# Reading a minibinder's interface with a HAD family phosphatase

The target is a bacterial HAD family phosphatase, and the surface our binder covers mixes helices with loops. One stretch offers alanines, tyrosines and a leucine, while another sets tryptophan and tyrosine among charged side chains.

Target sequence: MPVPAPRKPAQGSHPGRRAHEGIRKELIRAVVFDFDGVIANSEPLHFRGFRDILSELGLTLTEAEYYAAYLGYDDAGAFEAMLTDRGREVSADTIGELVQRKATRLSSIRPDDDLLFPGARAAIERLGAVYPLAIASGALRAEILGVLATEGLSSHFAAIVAAEDVATGKPAPDPYLRAVERLSLATGSSLPTFACVAVEDSRWGLQSARTAGLRTVGVTHTYGPESLTDADAVIVHLDLLTPDLLSSL

Starting minibinder, 67 residues: MTEDKMLLKAYKEIKKEVELNKEEFREFEKAAKEIYKYSKGNEEFFKELFEIFKERFIKRIKKKEEQ

This is the structural model for those sequences.
Amino acid sequence: MPVPAPRKPAQGSHPGRRAHEGIRKELIRAVVFDFDGVIANSEPLHFRGFRDILSELGLTLTEAEYYAAYLGYDDAGAFEAMLTDRGREVSADTIGELVQRKATRLSSIRPDDDLLFPGARAAIERLGAVYPLAIASGALRAEILGVLATEGLSSHFAAIVAAEDVATGKPAPDPYLRAVERLSLATGSSLPTFACVAVEDSRWGLQSARTAGLRTVGVTHTYGPESLTDADAVIVHLDLLTPDLLSSL
Amino acid sequence: MTEDKMLLKAYKEIKKEVELNKEEFREFEKAAKEIYKYSKGNEEFFKELFEIFKERFIKRIKKKEEQ
């Protein structure tokens, strides 16, 4: 019993379905991952970095305070805001030193927690053995590359589309269109968008991928399934992202 | 209220105070996602943290517009 959101197959018949348009199911030939909220869970590491540096200054930063007050800054802005809130004087030289100290500390620490969501490494390795993989992300290129290098995952991705690579980010289709274009170049094969699947954690990302013509899997890392109803499938853990799932889309 | 509806409501409230460019909207959305993940689906806790974020974010954007 086919459960597509299709089905299938003949479009000359209006009473009883649609189809369609008798559109046959095309096999998935490539996977495009969102980065933040799907692969990367790096914000806890940034919190620990700030906490440790502030602790060296005799200052306390709680996790709740970090998430309420200090998201949305680059490192310099965050240190400036943290020191200003604590009545400390700030100067460009002081802030620059703290930024460098944090960067050095993070580069030398082996994290106790993964930078990745549970199951992300296994999913990338499992799917990369079968499909060309790409990333389509609103994150900066340096952030994406840094996490992939730290986790030893860089070689699994044939294409990476970062914030710098598009004029218009999600929910516009541009990041996914560019990812499919780069995958086509990397594989030497013209990939239709409907042969690619996007893996997303948000409505904006799902809208971006659908508008670009990709099929979609939503993962409940950030939002519950009621926010992901536009996806062709919804999973609660990346261990469920398998070739069998993709063949059922 | 779903998380999408809370984000949209908060965005509309921010638009009453400031205009966000593309990067600022991306920062707002990313922050909302991170706060929601940290709150682990506890709507009251999410709302508490997010109201603090929203107030500070608006002030930050207004300061940039004045400069």

Every structure and binding effect here is a computed best guess, not a measurement. Each mutant carries replacements in the binder and is compared with the baseline, the best design so far.

## The helices and their leading loop

Problem: Is T to N at position 2, with E to R at position 34, an upgrade?

Solution: No, a large predicted downgrade. Binder T2 only grazes target E226 and S227, while E34 rests against target E43 and Y67. The mutant cannot be placed reliably, and this pair alone cannot tell us which replacement is responsible.

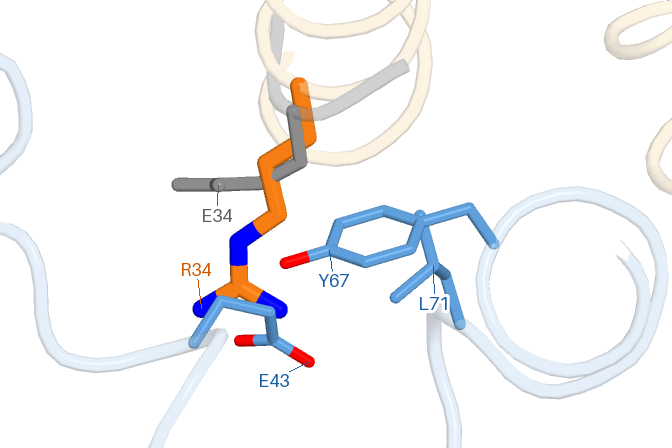
E to R at position 34, overlaid on the baseline pose, with the old side chain gray, the new orange, and target E43, Y67 and L71 blue. Each close-up shows one of several predicted models, with close polar atoms joined by dashes; the text goes by what most predictions agree on, which may be fewer bonds.

Problem: Gain, loss or no change from K to I at position 22?

Solution: A predicted loss. Lysine brushes target V166, A167 and G169, whereas isoleucine finds no steady partner. Binder R26 and Y36 also lose contact with target G138 and T222, respectively, so the cost may be indirect.

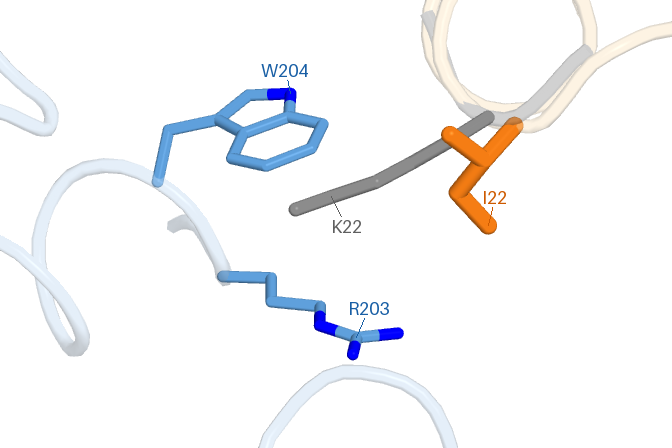
K to I at position 22 near target R203 and W204, with the baseline overlaid on the new pose.

Problem: Tighter or looser binding after L to K at position 7 and I to W at position 52?

Solution: Much looser, in the prediction. Binder L7 skims target Y223 and I52 sits against target A68, but the mutant has no dependable pose. Either the new charge or the added bulk could disrupt packing.

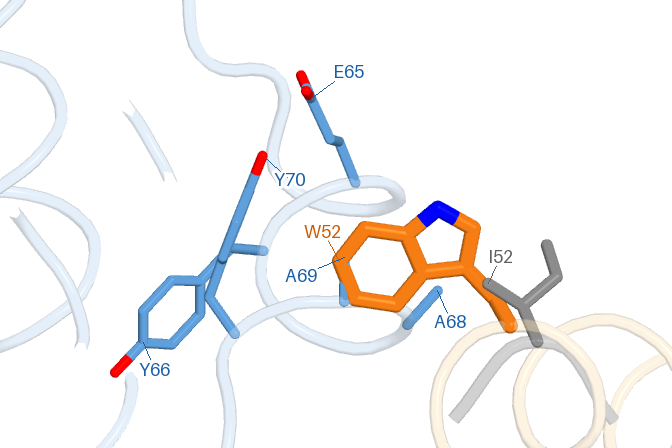
I to W at position 52, overlaid on the baseline pose near target A68, A69 and Y70.

## Along helix 2

Problem: True or false: K to A at position 33 strengthens binding.

Solution: True, predicted binding improves, and this becomes the baseline. Lysine forms a salt bridge with target D201 and touches T222 and Y223; alanine keeps only Y223. The pose shifts, moving binder R26 from target G138 to W204, and binder D4 from target R203 to E226. A smaller side chain may allow a fit worth more than the lost salt bridges.

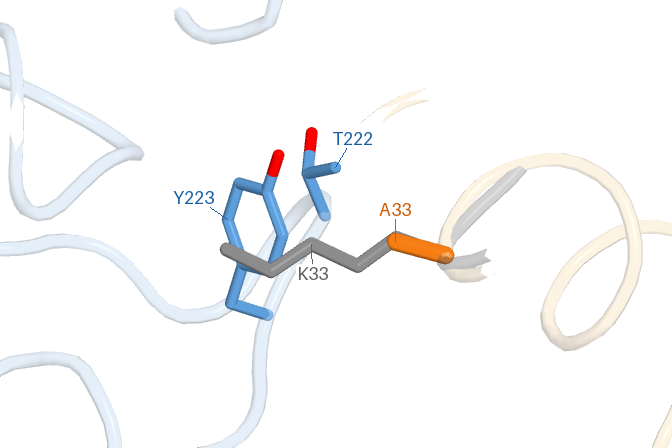
K to A at position 33 near target T222 and Y223, with the old binder overlaid on the new pose.

Problem: Does Y to A at position 38 make a weaker binder?

Solution: Yes, it is predicted to be far weaker. Tyrosine lies against target E63, A64 and Y67 and hydrogen-bonds to the A64 backbone. Alanine has neither ring nor hydroxyl, which may explain why no convincing pose emerges.

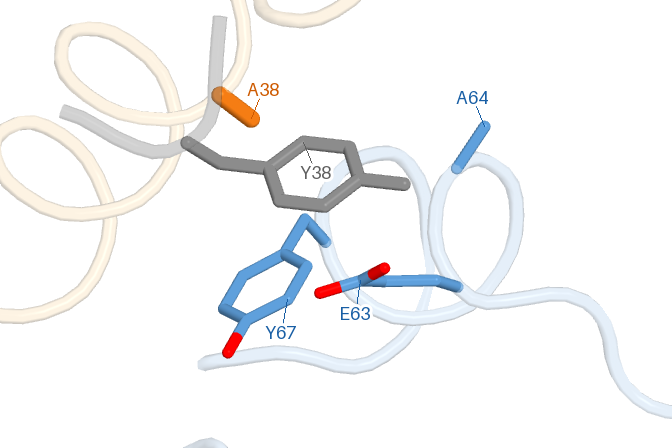
Y to A at position 38 beside target E63, A64 and Y67.

Problem: Is E to I at position 3, with R to M at position 26, an upgrade?

Solution: Yes, a predicted upgrade, and both join the baseline. Position 3 gives up faint contacts with target Y223 and G224. Methionine, like arginine, meets target P171 and W204, and may suit those rings better because it is nonpolar. Either replacement could deserve the credit.

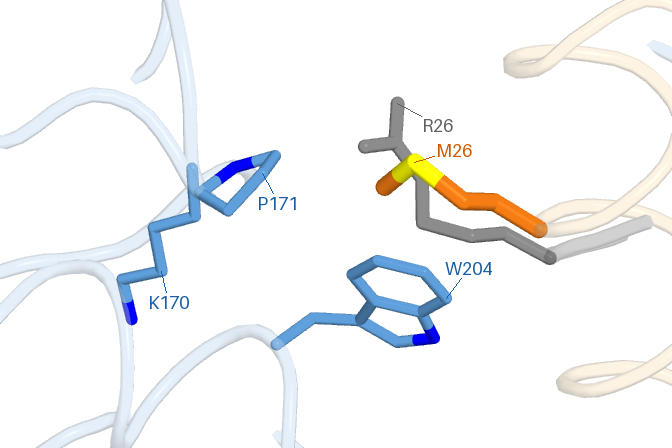
R to M at position 26 beside target K170, P171 and W204.

Problem: Gain, loss or no change from E to S at position 29?

Solution: A computed loss. Glutamate makes a salt bridge with target R203 and a hydrogen bond to W204. Serine touches W204, and its backbone bonds to target Y223, but that apparently cannot make up for the charge pair.

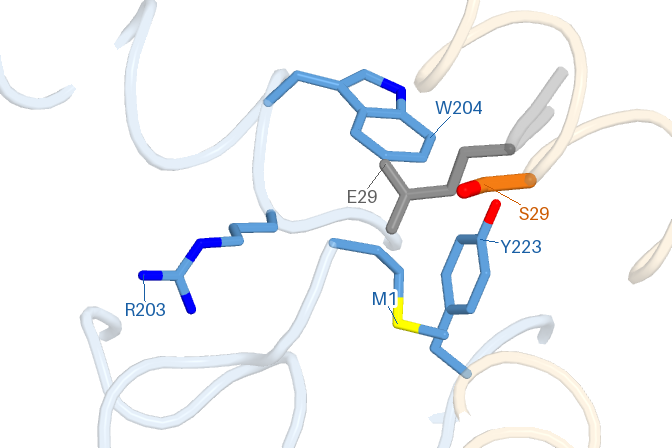
E to S at position 29 near target R203, W204 and Y223.

Problem: Tighter or looser binding after E to Y at position 34?

Solution: Looser, as modelled. Glutamate sits against the like-charged target E43. Tyrosine removes that repulsion and reaches target Y67 and T222 as well, so the contacts do not explain the loss.

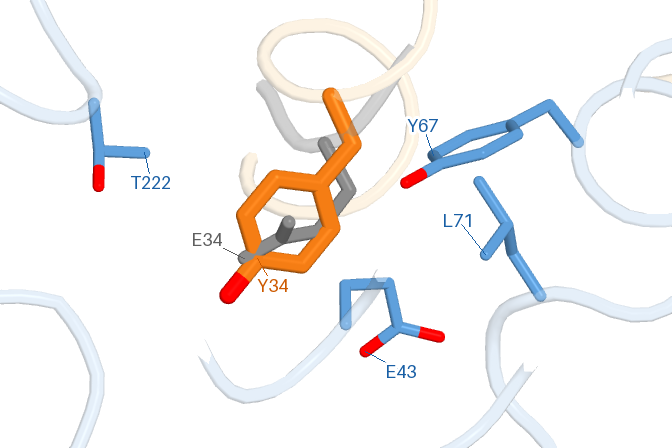
E to Y at position 34 among target E43, Y67, L71 and T222.

Problem: True or false: I to Y at position 35 strengthens binding.

Solution: False; predicted binding gets much weaker. Isoleucine makes a hydrophobic contact with target L71, while the mutant lacks a trustworthy pose. The larger ring probably does not fit.

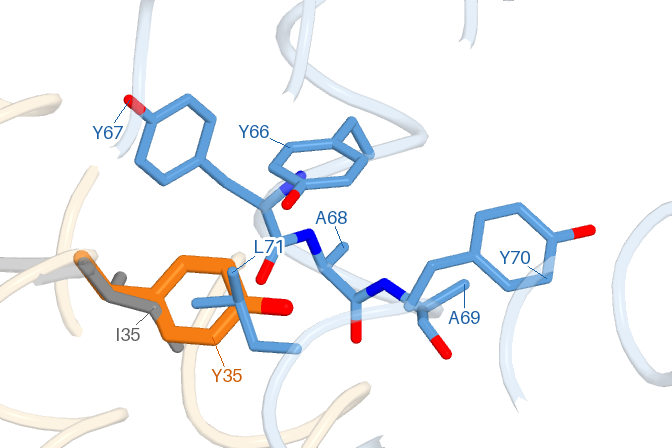
I to Y at position 35, overlaid on the baseline pose near target Y67 and L71.

Problem: On the current baseline, does Y to A at position 38 weaken the binder?

Solution: Yes, the predicted loss is again large. This time there is a pose: alanine retains target Y67 but loses E63, A64 and the hydrogen bond. Binder R56 and R60 also lose hydrogen bonds to the target backbone. Binder F45 and L49 pick up target A64, apparently without compensating.

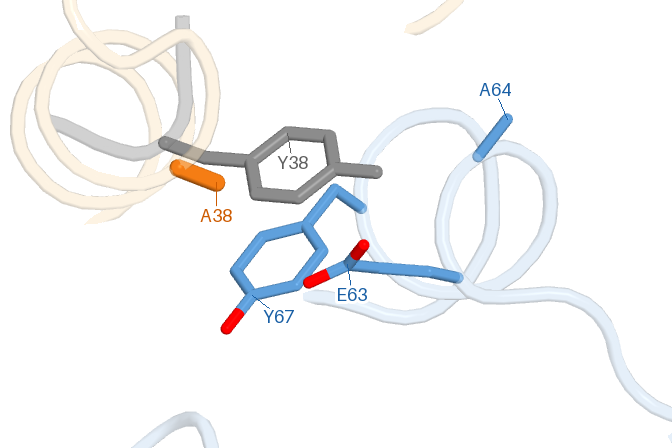
Y to A at position 38 with target E63, A64 and Y67.

Problem: Is A to K at position 31 an upgrade?

Solution: No, a steep computed downgrade. Alanine nestles against target L71, and with lysine the binder's placement becomes uncertain. A long, charged side chain likely suits this close, nonpolar contact poorly.

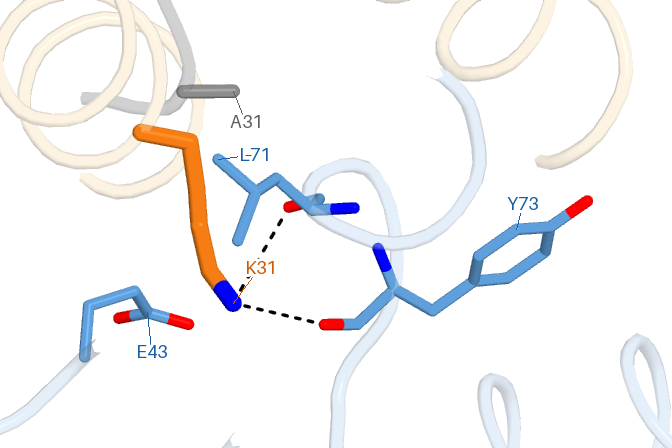
A to K at position 31 near target E43, L71 and Y73.

## Around the rim

Problem: Gain, loss or no change from T to N at position 2 alone?

Solution: No real change is predicted, so the baseline stays. Both side chains just brush target E226. This suggests that arginine at position 34 caused the first mutant's loss, although the baseline has since changed.

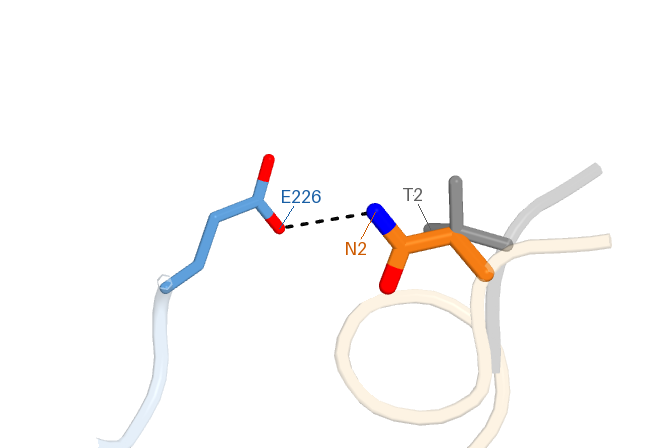
T to N at position 2 beside target E226.

Problem: Tighter or looser binding after F to E at position 25?

Solution: Tighter, by prediction, and the baseline adopts it. Phenylalanine has no steady target contact here, whereas glutamate forms a salt bridge with target R203. That pairing plausibly helps, as may new hydrogen bonds from binder D4 to target G224 and from binder K30 to target Y223.

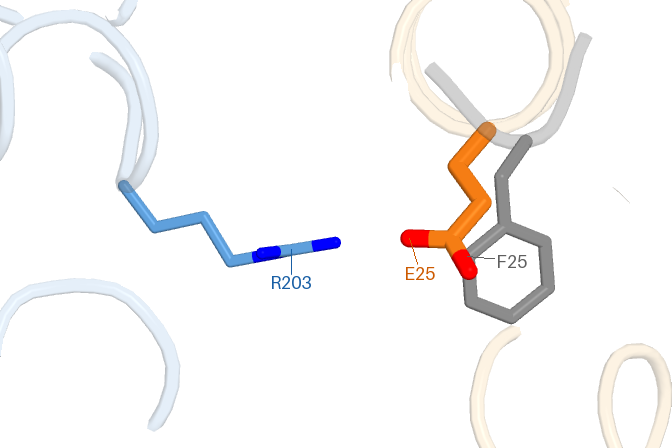
F to E at position 25 beside target R203.

Problem: True or false: E to R at position 65 strengthens binding.

Solution: False; expected binding is essentially unchanged, and the baseline stands. Neither side chain, near the end of binder helix 3, consistently reaches the target.

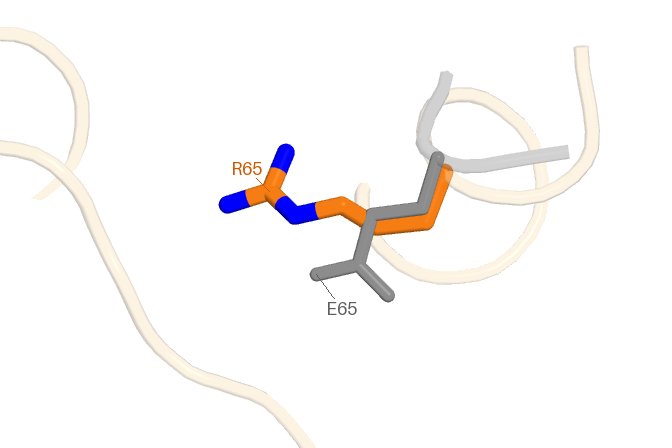
E to R at position 65, with no target residue close enough to draw.

Problem: Might F to E at position 45 make a weaker binder?

Solution: Not weaker, just about equivalent in the prediction, so it is not kept. Phenylalanine only grazes target A64, and glutamate makes no lasting contact. Binder Y38 loses its hydrogen bond here, hinting that its ring matters more than its hydroxyl.

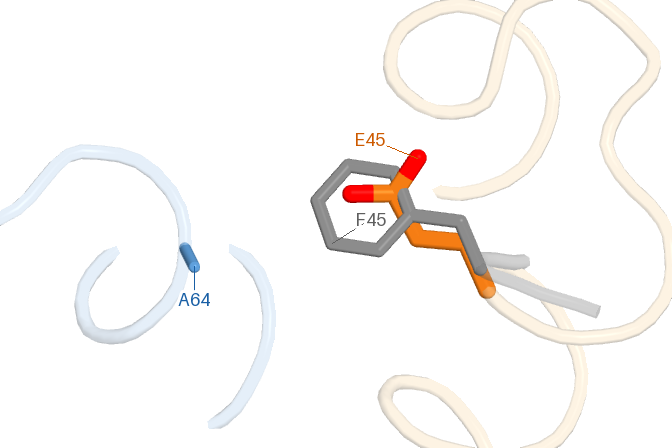
F to E at position 45 near target A64.

## The whole interface

The best design carries E to I at position 3, F to E at position 25, R to M at position 26 and K to A at position 33. It is predicted to bind far better than the start, with a confidently modelled interface.

Final sequence: MTIDKMLLKAYKEIKKEVELNKEEEMEFEKAAAEIYKYSKGNEEFFKELFEIFKERFIKRIKKKEEQ

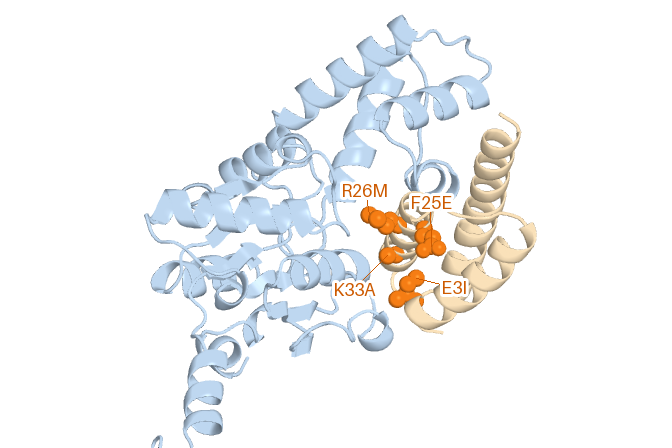
The final complex, with the target pale blue, the binder pale orange and the replaced side chains as orange spheres.

The predictions favor a close fit between binder helix 2 and the target stretch from E63 to L71: small A31, aliphatic I35 and aromatic Y38. Binder helix 3 adds hydrophobic L49, I52 and F53 around target A68 and L71, plus a salt bridge from R56 to target D85, though none of these is tested alone.

Elsewhere they favor glutamates at binder positions 25 and 29 facing target R203, alanine at 33 against target Y223, and possibly methionine at 26 beside target P171 and W204. They argue for keeping binder K22 and E34, and against putting lysine at 31, enlarging 35, or trimming 29 or 38.